Student: The target is caltractin from Chlamydomonadales: MTAKMGERDSREEIIKAFRLFDDDGSGTITLKDLRRVAKELGENLTDEELQEMIDEADRDGDGEINEEEFIRIMKKTSLF

The starting minibinder is: GPPSESLEERVERISKKLDRLFERAEKEGEYNLEEIFEYIIELIRVVENSPEATEKHYKKVAKYFLRHWRLIRIYDRLQAQQ

In silico complex, binder last:
């Protein structure tokens, strides 16, 4: 059964993914977290690219991404 | 028809779809962002609901989320130019 689920039903899955990025359990995703995850996964992302990803998601400008900011950026594709 | 898919077969099938979608976006500029998101969510559900899932499967999920996050940034830049 691959029934279509409402857009709100994906929040739990996005939060679970957030926790995969937050390796140290700090409650936020930092540049240091992204750098470590990208290297571990073999992704060829520069520090400039990683910083830009944080800057785009970081609504409060504190340099870190909380769960709500992560959810917002991941669901941004619905703006089609 | 065949029996139900194993965890590895489901993960592989979903991953192939994602790899193709990411390749089209990254190499051909075809940004199917909603479809990518839907397959990533399906992958998480498969992994989370499978007692057989291991760290390897969770790392694959994280990898696709990272690529998706990067792709959204690229798409937003292209939209701002329009």
């Amino acid at each position: 059964m691959t029934a279509k689920m409402g857009e709100r039903d994906s929040r739990e899955e996005i939060i679970k993914a957030f926790r995969l990025f937050d390796d140290d359990g700090s409650g936020t995703i930092t540049l240091k977290d992204l750098r470590r995850v990208a290297k571990e996964l073999g992704e060829n992302l520069t520090d400039e690219e990683l910083q830009e990803m944080i800057d785009e998601a970081d609504r409060d400008g504190d340099g870190e991404i909380n769960e709500e900011e992560f959810i917002r950026i991941m669901k941004k594709t619905s703006l089609f | 028809g065949p029996p139900s898919e194993s965890l590895e077969e489901r993960v592989e099938r979903i991953s192939k779809k994602l790899d193709r979608l990411f390749e089209r976006a990254e190499k051909e500029g075809e940004y199917n962002l909603e479809e990518i998101f839907e397959y990533i969510i399906e992958l998480i559900r498969v992994v989370e609901n499978s007692p057989e899932a291991t760290e390897k499967h969770y790392k694959k999920v994280a990898k696709y989320f990272l690529r998706h996050w990067r792709l959204i940034r690229i798409y937003d830049r292209l939209q701002a130019q329009q």

Tutor: Every structure and binding outcome here is a prediction from computed complexes, not a measurement.

Student: What does L33H/L66F/R67S/R70L do? Binder Leu33 rests on target Thr77 and Phe80, Leu66 on the Phe21 patch, and Arg70 on Leu45 and Met53. Arg67 grazes Glu43.

Tutor: The predicted effect is negative, so the start remains our reference. Phe66 reaches more of the target and Leu70 keeps its partners, but His33 and Ser67 do little. Lost packing at 33 may contribute.

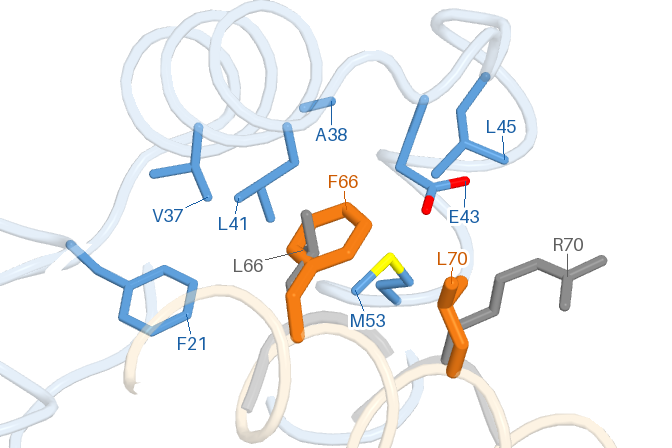
L66F and R70L near target Phe21, Leu45 and Met53, with old side chains gray, new ones orange and target residues blue. Dashes in these pictures mark polar contacts in a single prediction; the text counts only contacts that most of the models share.

Student: And A62L/I72V? Ala62 touches target Leu20, and Ile72 meets Ile73 and Thr77.

Tutor: This variant is expected to be a stronger binder and becomes the reference. Leu62 extends to target Phe21 and Val37, while Val72 sits against Ile73 and Lys76. Fuller hydrophobic packing is a plausible reason, though neither substitution is isolated.

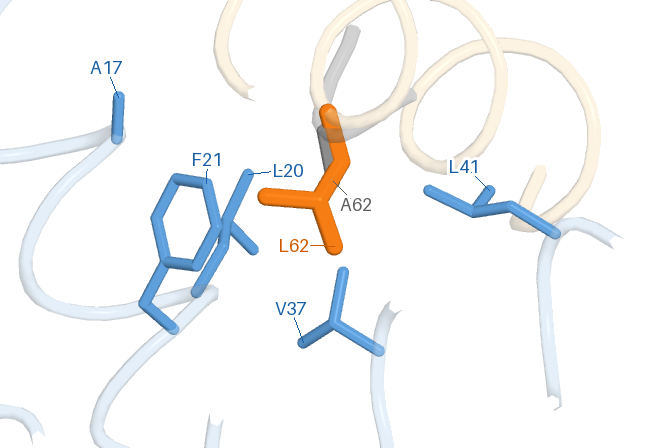
A62L beside target Leu20, Phe21 and Val37.

Student: In R45Q/Y75F, Arg45 starts with a salt bridge to target Glu13, and Tyr75 with hydrogen bonds to the backbone of Ser78 and Phe80.

Tutor: We keep the reference, as the predicted effect is negative. Gln45 hydrogen-bonds to Glu13 without the charge pairing, and Phe75, lacking a hydroxyl, loses steady contact. Either loss could matter.

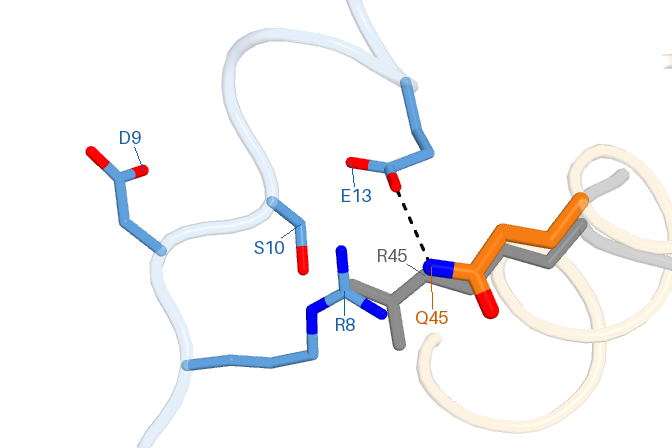
R45Q near target Glu13.

Student: What about E38N/E48D/D76M/R77K? Glu38 has no steady partner. Glu48 pairs with target Lys16, Arg77 with Glu56, and Asp76 with Lys76, close to Glu56.

Tutor: The predicted effect is positive, and all four carry forward. Asn38 stays free, Asp48 keeps its bridge, and Lys77 switches to target Glu52. Met76 lies against Glu56 and Lys76, perhaps helping by removing repulsion between acids.

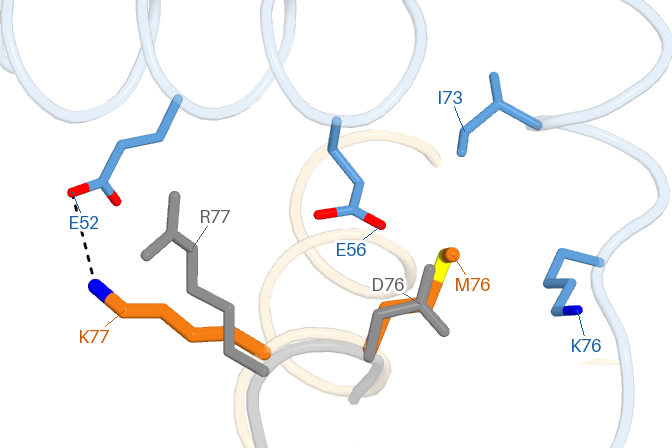
D76M and R77K near target Glu52, Glu56 and Lys76.

Student: Next is S4G/L62A/R73A/Q79L. Ser4 has no partner, Leu62 covers the target's Leu20 patch, Arg73 bridges to Glu49 and Glu52, and Gln79 touches Leu79.

Tutor: The predicted effect is neutral, and the reference stands. Ala62 loses target Phe21 and Val37, Ala73 meets Met53 and Glu56, and binder Arg70 takes over the Glu52 bridge. Losses and gains may cancel, or Leu62 may matter less than it seems.

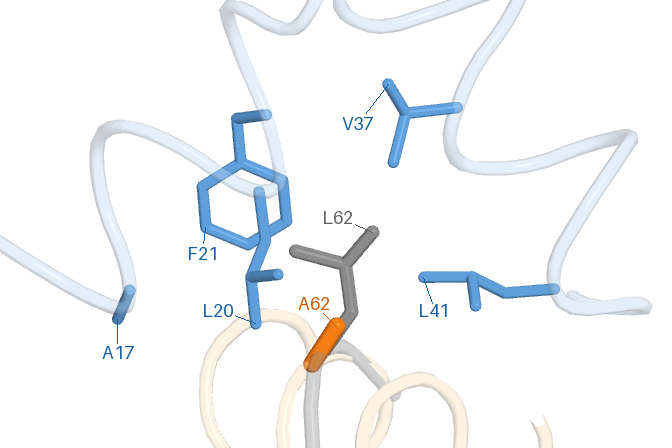
L62A beside target Leu20, Phe21, Val37 and Leu41.

Student: How does R67L/R73V fare? Arg67 skims target Glu43, and Arg73 lies on Met53 while bridging to Glu49 and Glu52.

Tutor: It is expected to be a stronger binder, making it the new reference. Leu67 remains marginal, and Val73 nestles against target Glu52, Met53 and Glu56. A compact nonpolar group may suit this spot, with binder Arg70 pairing with the acids.

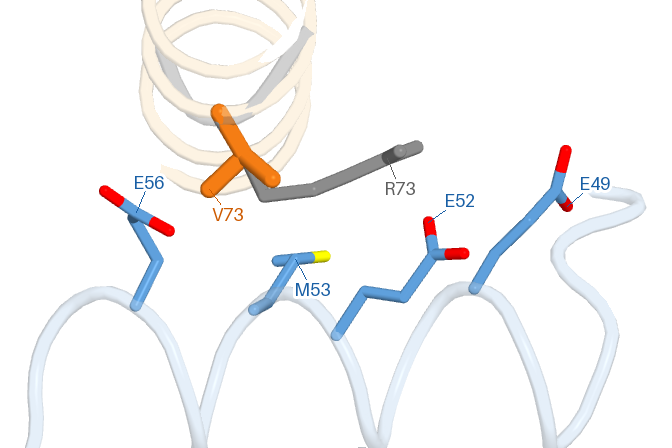
R73V near target Glu49, Glu52, Met53 and Glu56.

Student: Consider F37V/K59I/H68W/M76H. Phe37 spans target Ser10, Ile14 and Met74, Lys59 touches Leu41, His68 hydrogen-bonds to the Met74 backbone, and Met76 meets Lys76.

Tutor: The predicted effect is strongly negative. Val37 and Ile59 hardly reach the target, and Trp68 loses the hydrogen bond. His76 gains one to target Glu56, apparently too little to offset the lost contacts.

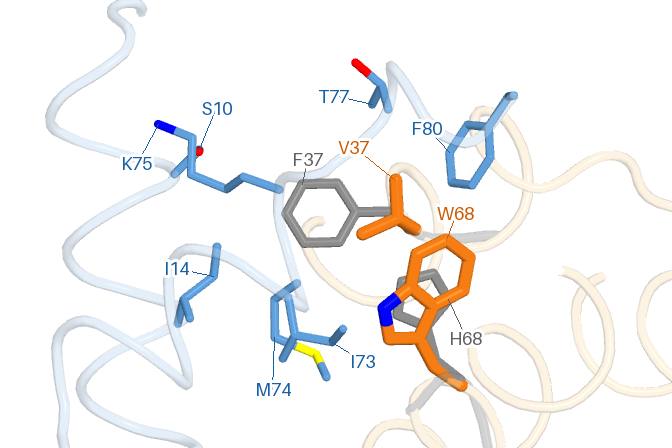
F37V and H68W near target Ser10, Ile14 and Met74.

Student: And L33H/I41Y/R45D/V72Y? Leu33 touches target Thr77, Ile41 meets Ser10 and Glu13, Arg45 bridges to Glu13, and Val72 contacts Ile73 and Lys76.

Tutor: This is expected to be a much weaker binder. Both tyrosines keep the old partners and His33 hydrogen-bonds to the target's Thr77 backbone, but Asp45 puts negative charge beside Glu13. That repulsion is a likely cost, and binder Phe37 also loses target Ser10 and Ile14.

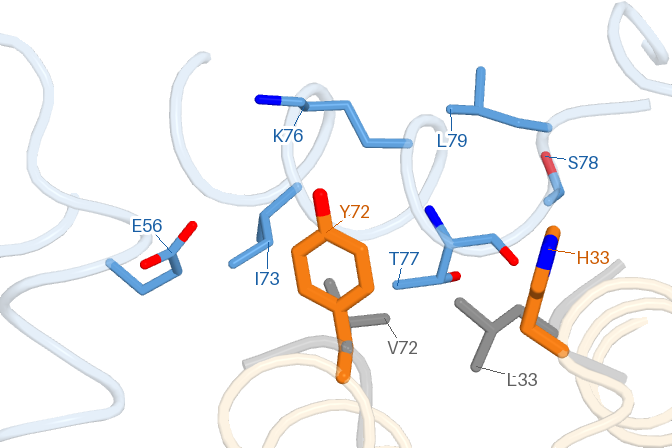
V72Y and L33H near target Ile73, Lys76 and Thr77.

Student: What happens with E34H/W69L? Glu34 touches target Thr77. Trp69 fills a pocket including Phe21, Leu34, Met53, Ile65 and Phe70, and hydrogen-bonds to the Met53 backbone.

Tutor: Here the predicted effect is negative. His34 shifts to target Ser78, and Leu69 retains only Met53, Ile73 and Met74. Leucine probably underfills the pocket, and its side chain cannot donate that hydrogen bond.

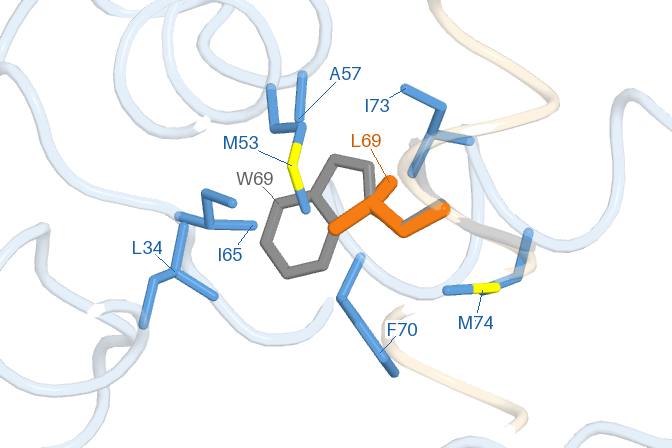
W69L among target Leu34, Met53, Ile65 and Phe70.

Student: Then E34L/F37L, with Glu34 on target Thr77 and Phe37 reaching from Ile14 to Lys75?

Tutor: Predicted binding is about the same, so the reference stays. Leu34 keeps target Thr77, while Leu37 holds only Lys75. The contacts don't explain why that loss is tolerated.

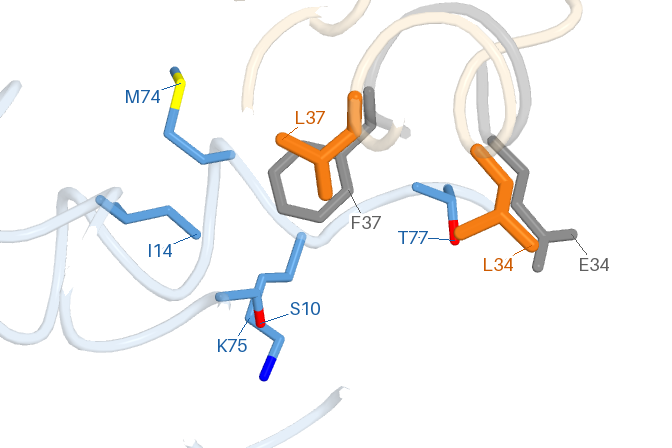
F37L and E34L near target Ile14, Lys75 and Thr77.

Student: Take E34A/R45I/D48E/L62Y. Glu34 meets target Thr77, Arg45 and Asp48 pair with Glu13 and Lys16, and Leu62 sits in the Leu20 patch.

Tutor: A far weaker binder is expected, and the complex is too uncertain to read contacts from. Tyrosine might crowd the patch, and isoleucine cannot form the Glu13 bridge, but these are guesses.

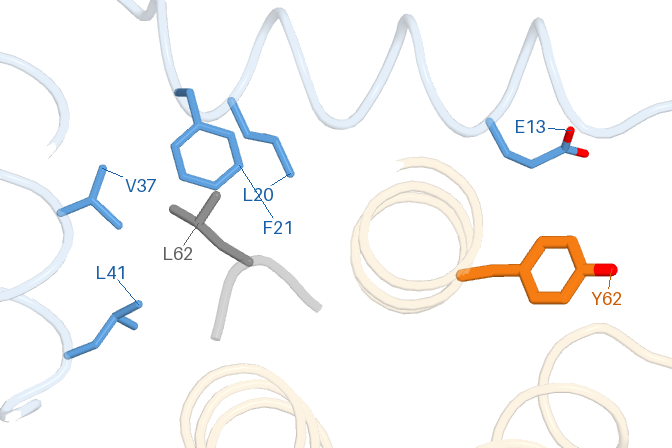
L62Y, overlaid on the reference pose, near target Leu20, Phe21 and Val37.

Student: What of L33E/I44D/W69Q/V73L? Leu33 touches target Thr77, Ile44 rests on Glu13, Trp69 occupies its pocket, and Val73 lies by Met53.

Tutor: The predicted effect is negative, and large. Leu73 keeps its partners and Glu33 moves to target Phe80, but Gln69 reaches only Met53 and Met74. Vacating the hydrophobic pocket probably hurts, as may placing Asp44 against target Glu13.

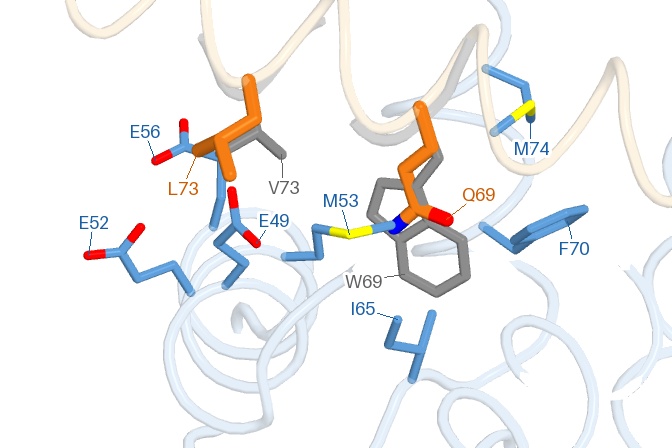
W69Q and V73L near target Met53, Glu56 and Met74.

Student: And V61A/L62M/L66T/R70L? Val61 brushes target Leu20, Leu62 and Leu66 flank Phe21, and Arg70 bridges to Glu49 and Glu52.

Tutor: It is expected to be a weaker binder. Met62 keeps most partners, but Ala61 loses touch, Thr66 only skims the patch, and Leu70 retains just target Met53. Thinner packing and missing salt bridges could both contribute.

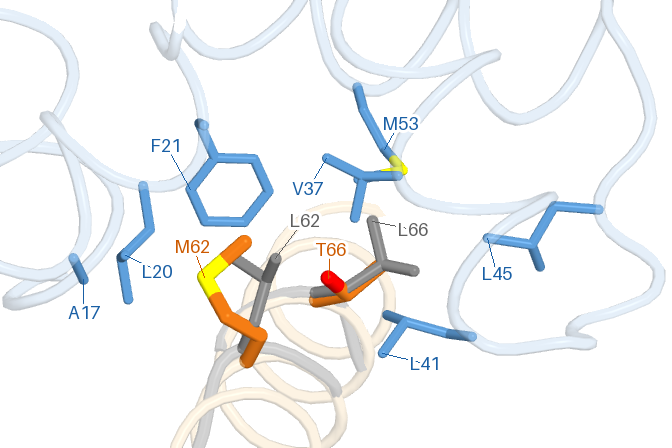
L66T and L62M near target Leu20, Phe21 and Val37.

Student: How about R10F/Y75E/M76E/Q79L? Arg10 has no steady partner, Tyr75 and Gln79 touch target Leu79, and Met76 meets Lys76.

Tutor: Little change is predicted, and the reference holds. Phe10 stays free, Glu75 moves to target Ser78, and Leu79 keeps its contact. Glu76 bridges to target Lys76 but sits near Glu56, so attraction and repulsion may balance.

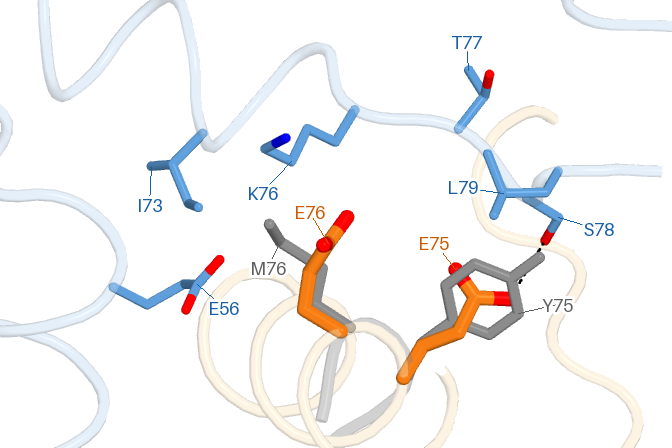
M76E and Y75E near target Glu56, Lys76 and Ser78.

Student: With L33F/E34I, both original residues touch target Thr77. What follows?

Tutor: A neutral predicted effect, so neither is kept. Phe33 adds target Phe80 while Ile34 loses steady contact, suggesting some latitude at this edge.

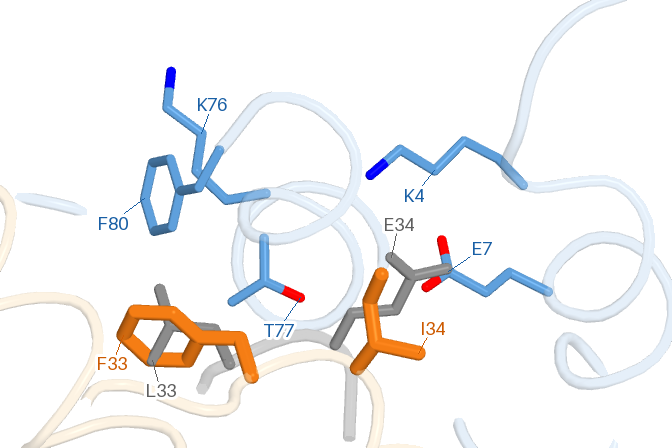
L33F and E34I near target Thr77 and Phe80.

Student: And I41M/Q79K, where Ile41 contacts target Ser10 and Glu13, and Gln79 contacts Leu79?

Tutor: The variant is expected to bind much like the reference, which stays. Met41 trades target Glu13 for Ile14, and Lys79 only grazes its partner. Methionine seems an adequate nonpolar substitute.

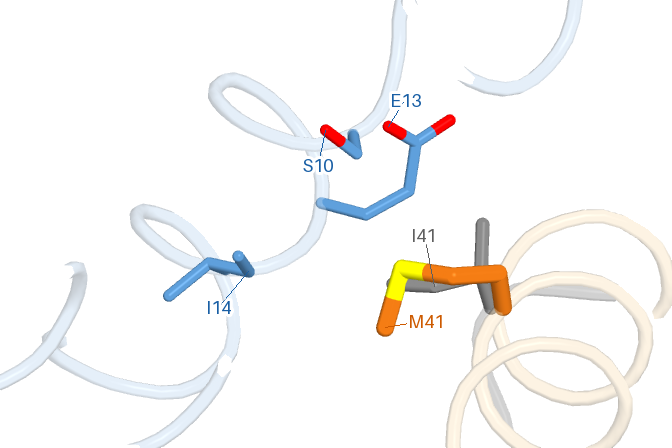
I41M near target Ser10, Glu13 and Ile14.

Student: What does K16R/R70K do? Binder Lys16 has no steady contact, while Arg70 lies on target Leu45 and Met53 and pairs with Glu49 and Glu52.

Tutor: Predicted binding hardly shifts, and we retain the reference. Arg16 stays free. Lys70 keeps target Leu45, Met53 and the Glu49 bridge, so either long, positive side chain appears to serve.

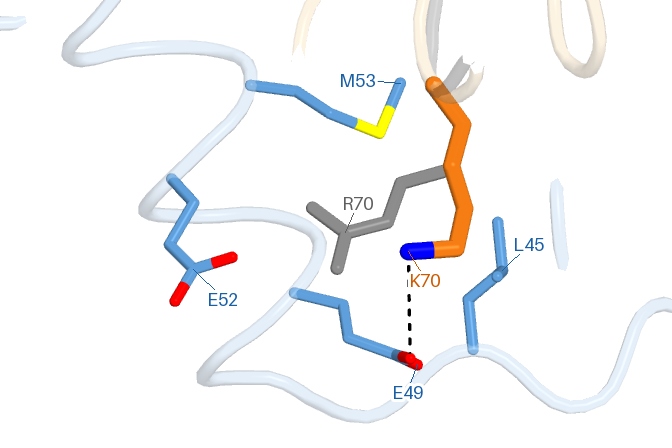
R70K near target Leu45, Glu49, Glu52 and Met53.

Student: And R45W/W69S? Arg45 pairs with target Glu13 and hydrogen-bonds to the Asp9 backbone, while Trp69 fills the pocket by Met53.

Tutor: The predicted effect is sharply negative. Trp45 lies on target Met5 and Glu13 without either polar bond, and Ser69 scarcely reaches the pocket walls. The emptied pocket is a likely cause, though both substitutions may hurt.

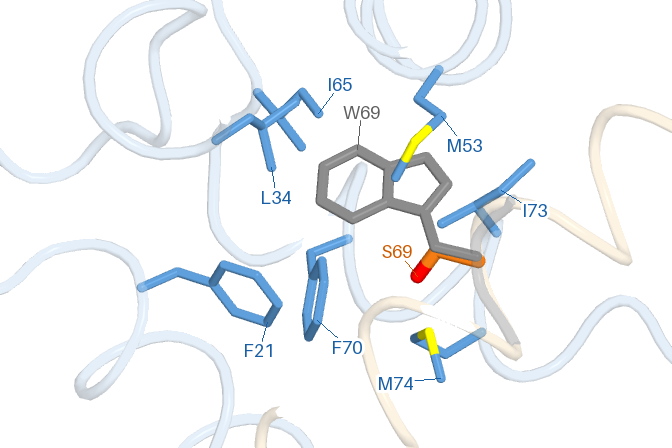
W69S among target Phe21, Met53, Phe70 and Met74.

Student: Which design comes out best?

Tutor: The one combining A62L/I72V, E38N/E48D/D76M/R77K and R67L/R73V. It is expected to be a far stronger binder than the start, with a confidently modelled interface: GPPSESLEERVERISKKLDRLFERAEKEGEYNLEEIFNYIIELIRVVDNSPEATEKHYKKVLKYFLLHWRLVVIYMKLQAQQ

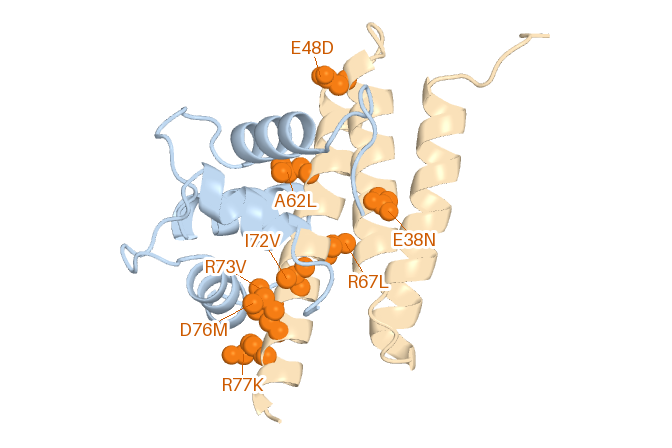
The final complex, with the target pale blue, the binder pale orange and side chains that differ from the start as orange spheres.

Student: What does this target want from a binder?

Tutor: The predictions favor a hydrophobic face on the binder's third helix. Trp69 fills the main pocket and bonds to the target's Met53 backbone, Leu62, Phe65 and Leu66 cover the patch around target Phe21, and compact valines sit at 72 and 73. On the second helix, position 37 takes phenylalanine or leucine, and 41 isoleucine or methionine.

Around that core, they favor complementary charges: Arg45 for target Glu13, an acid at 48 for Lys16, and arginine or lysine at 70 for Glu49. Binder positions 34 and 79 are more permissive.

They argue against shrinking Trp69, placing acids at 44 or 45, or putting valine at 37, tyrosine at 62 or threonine at 66. Because every variant combines substitutions, these preferences are inferences, best supported at 45 and 69, where every replacement comes with weaker predicted binding.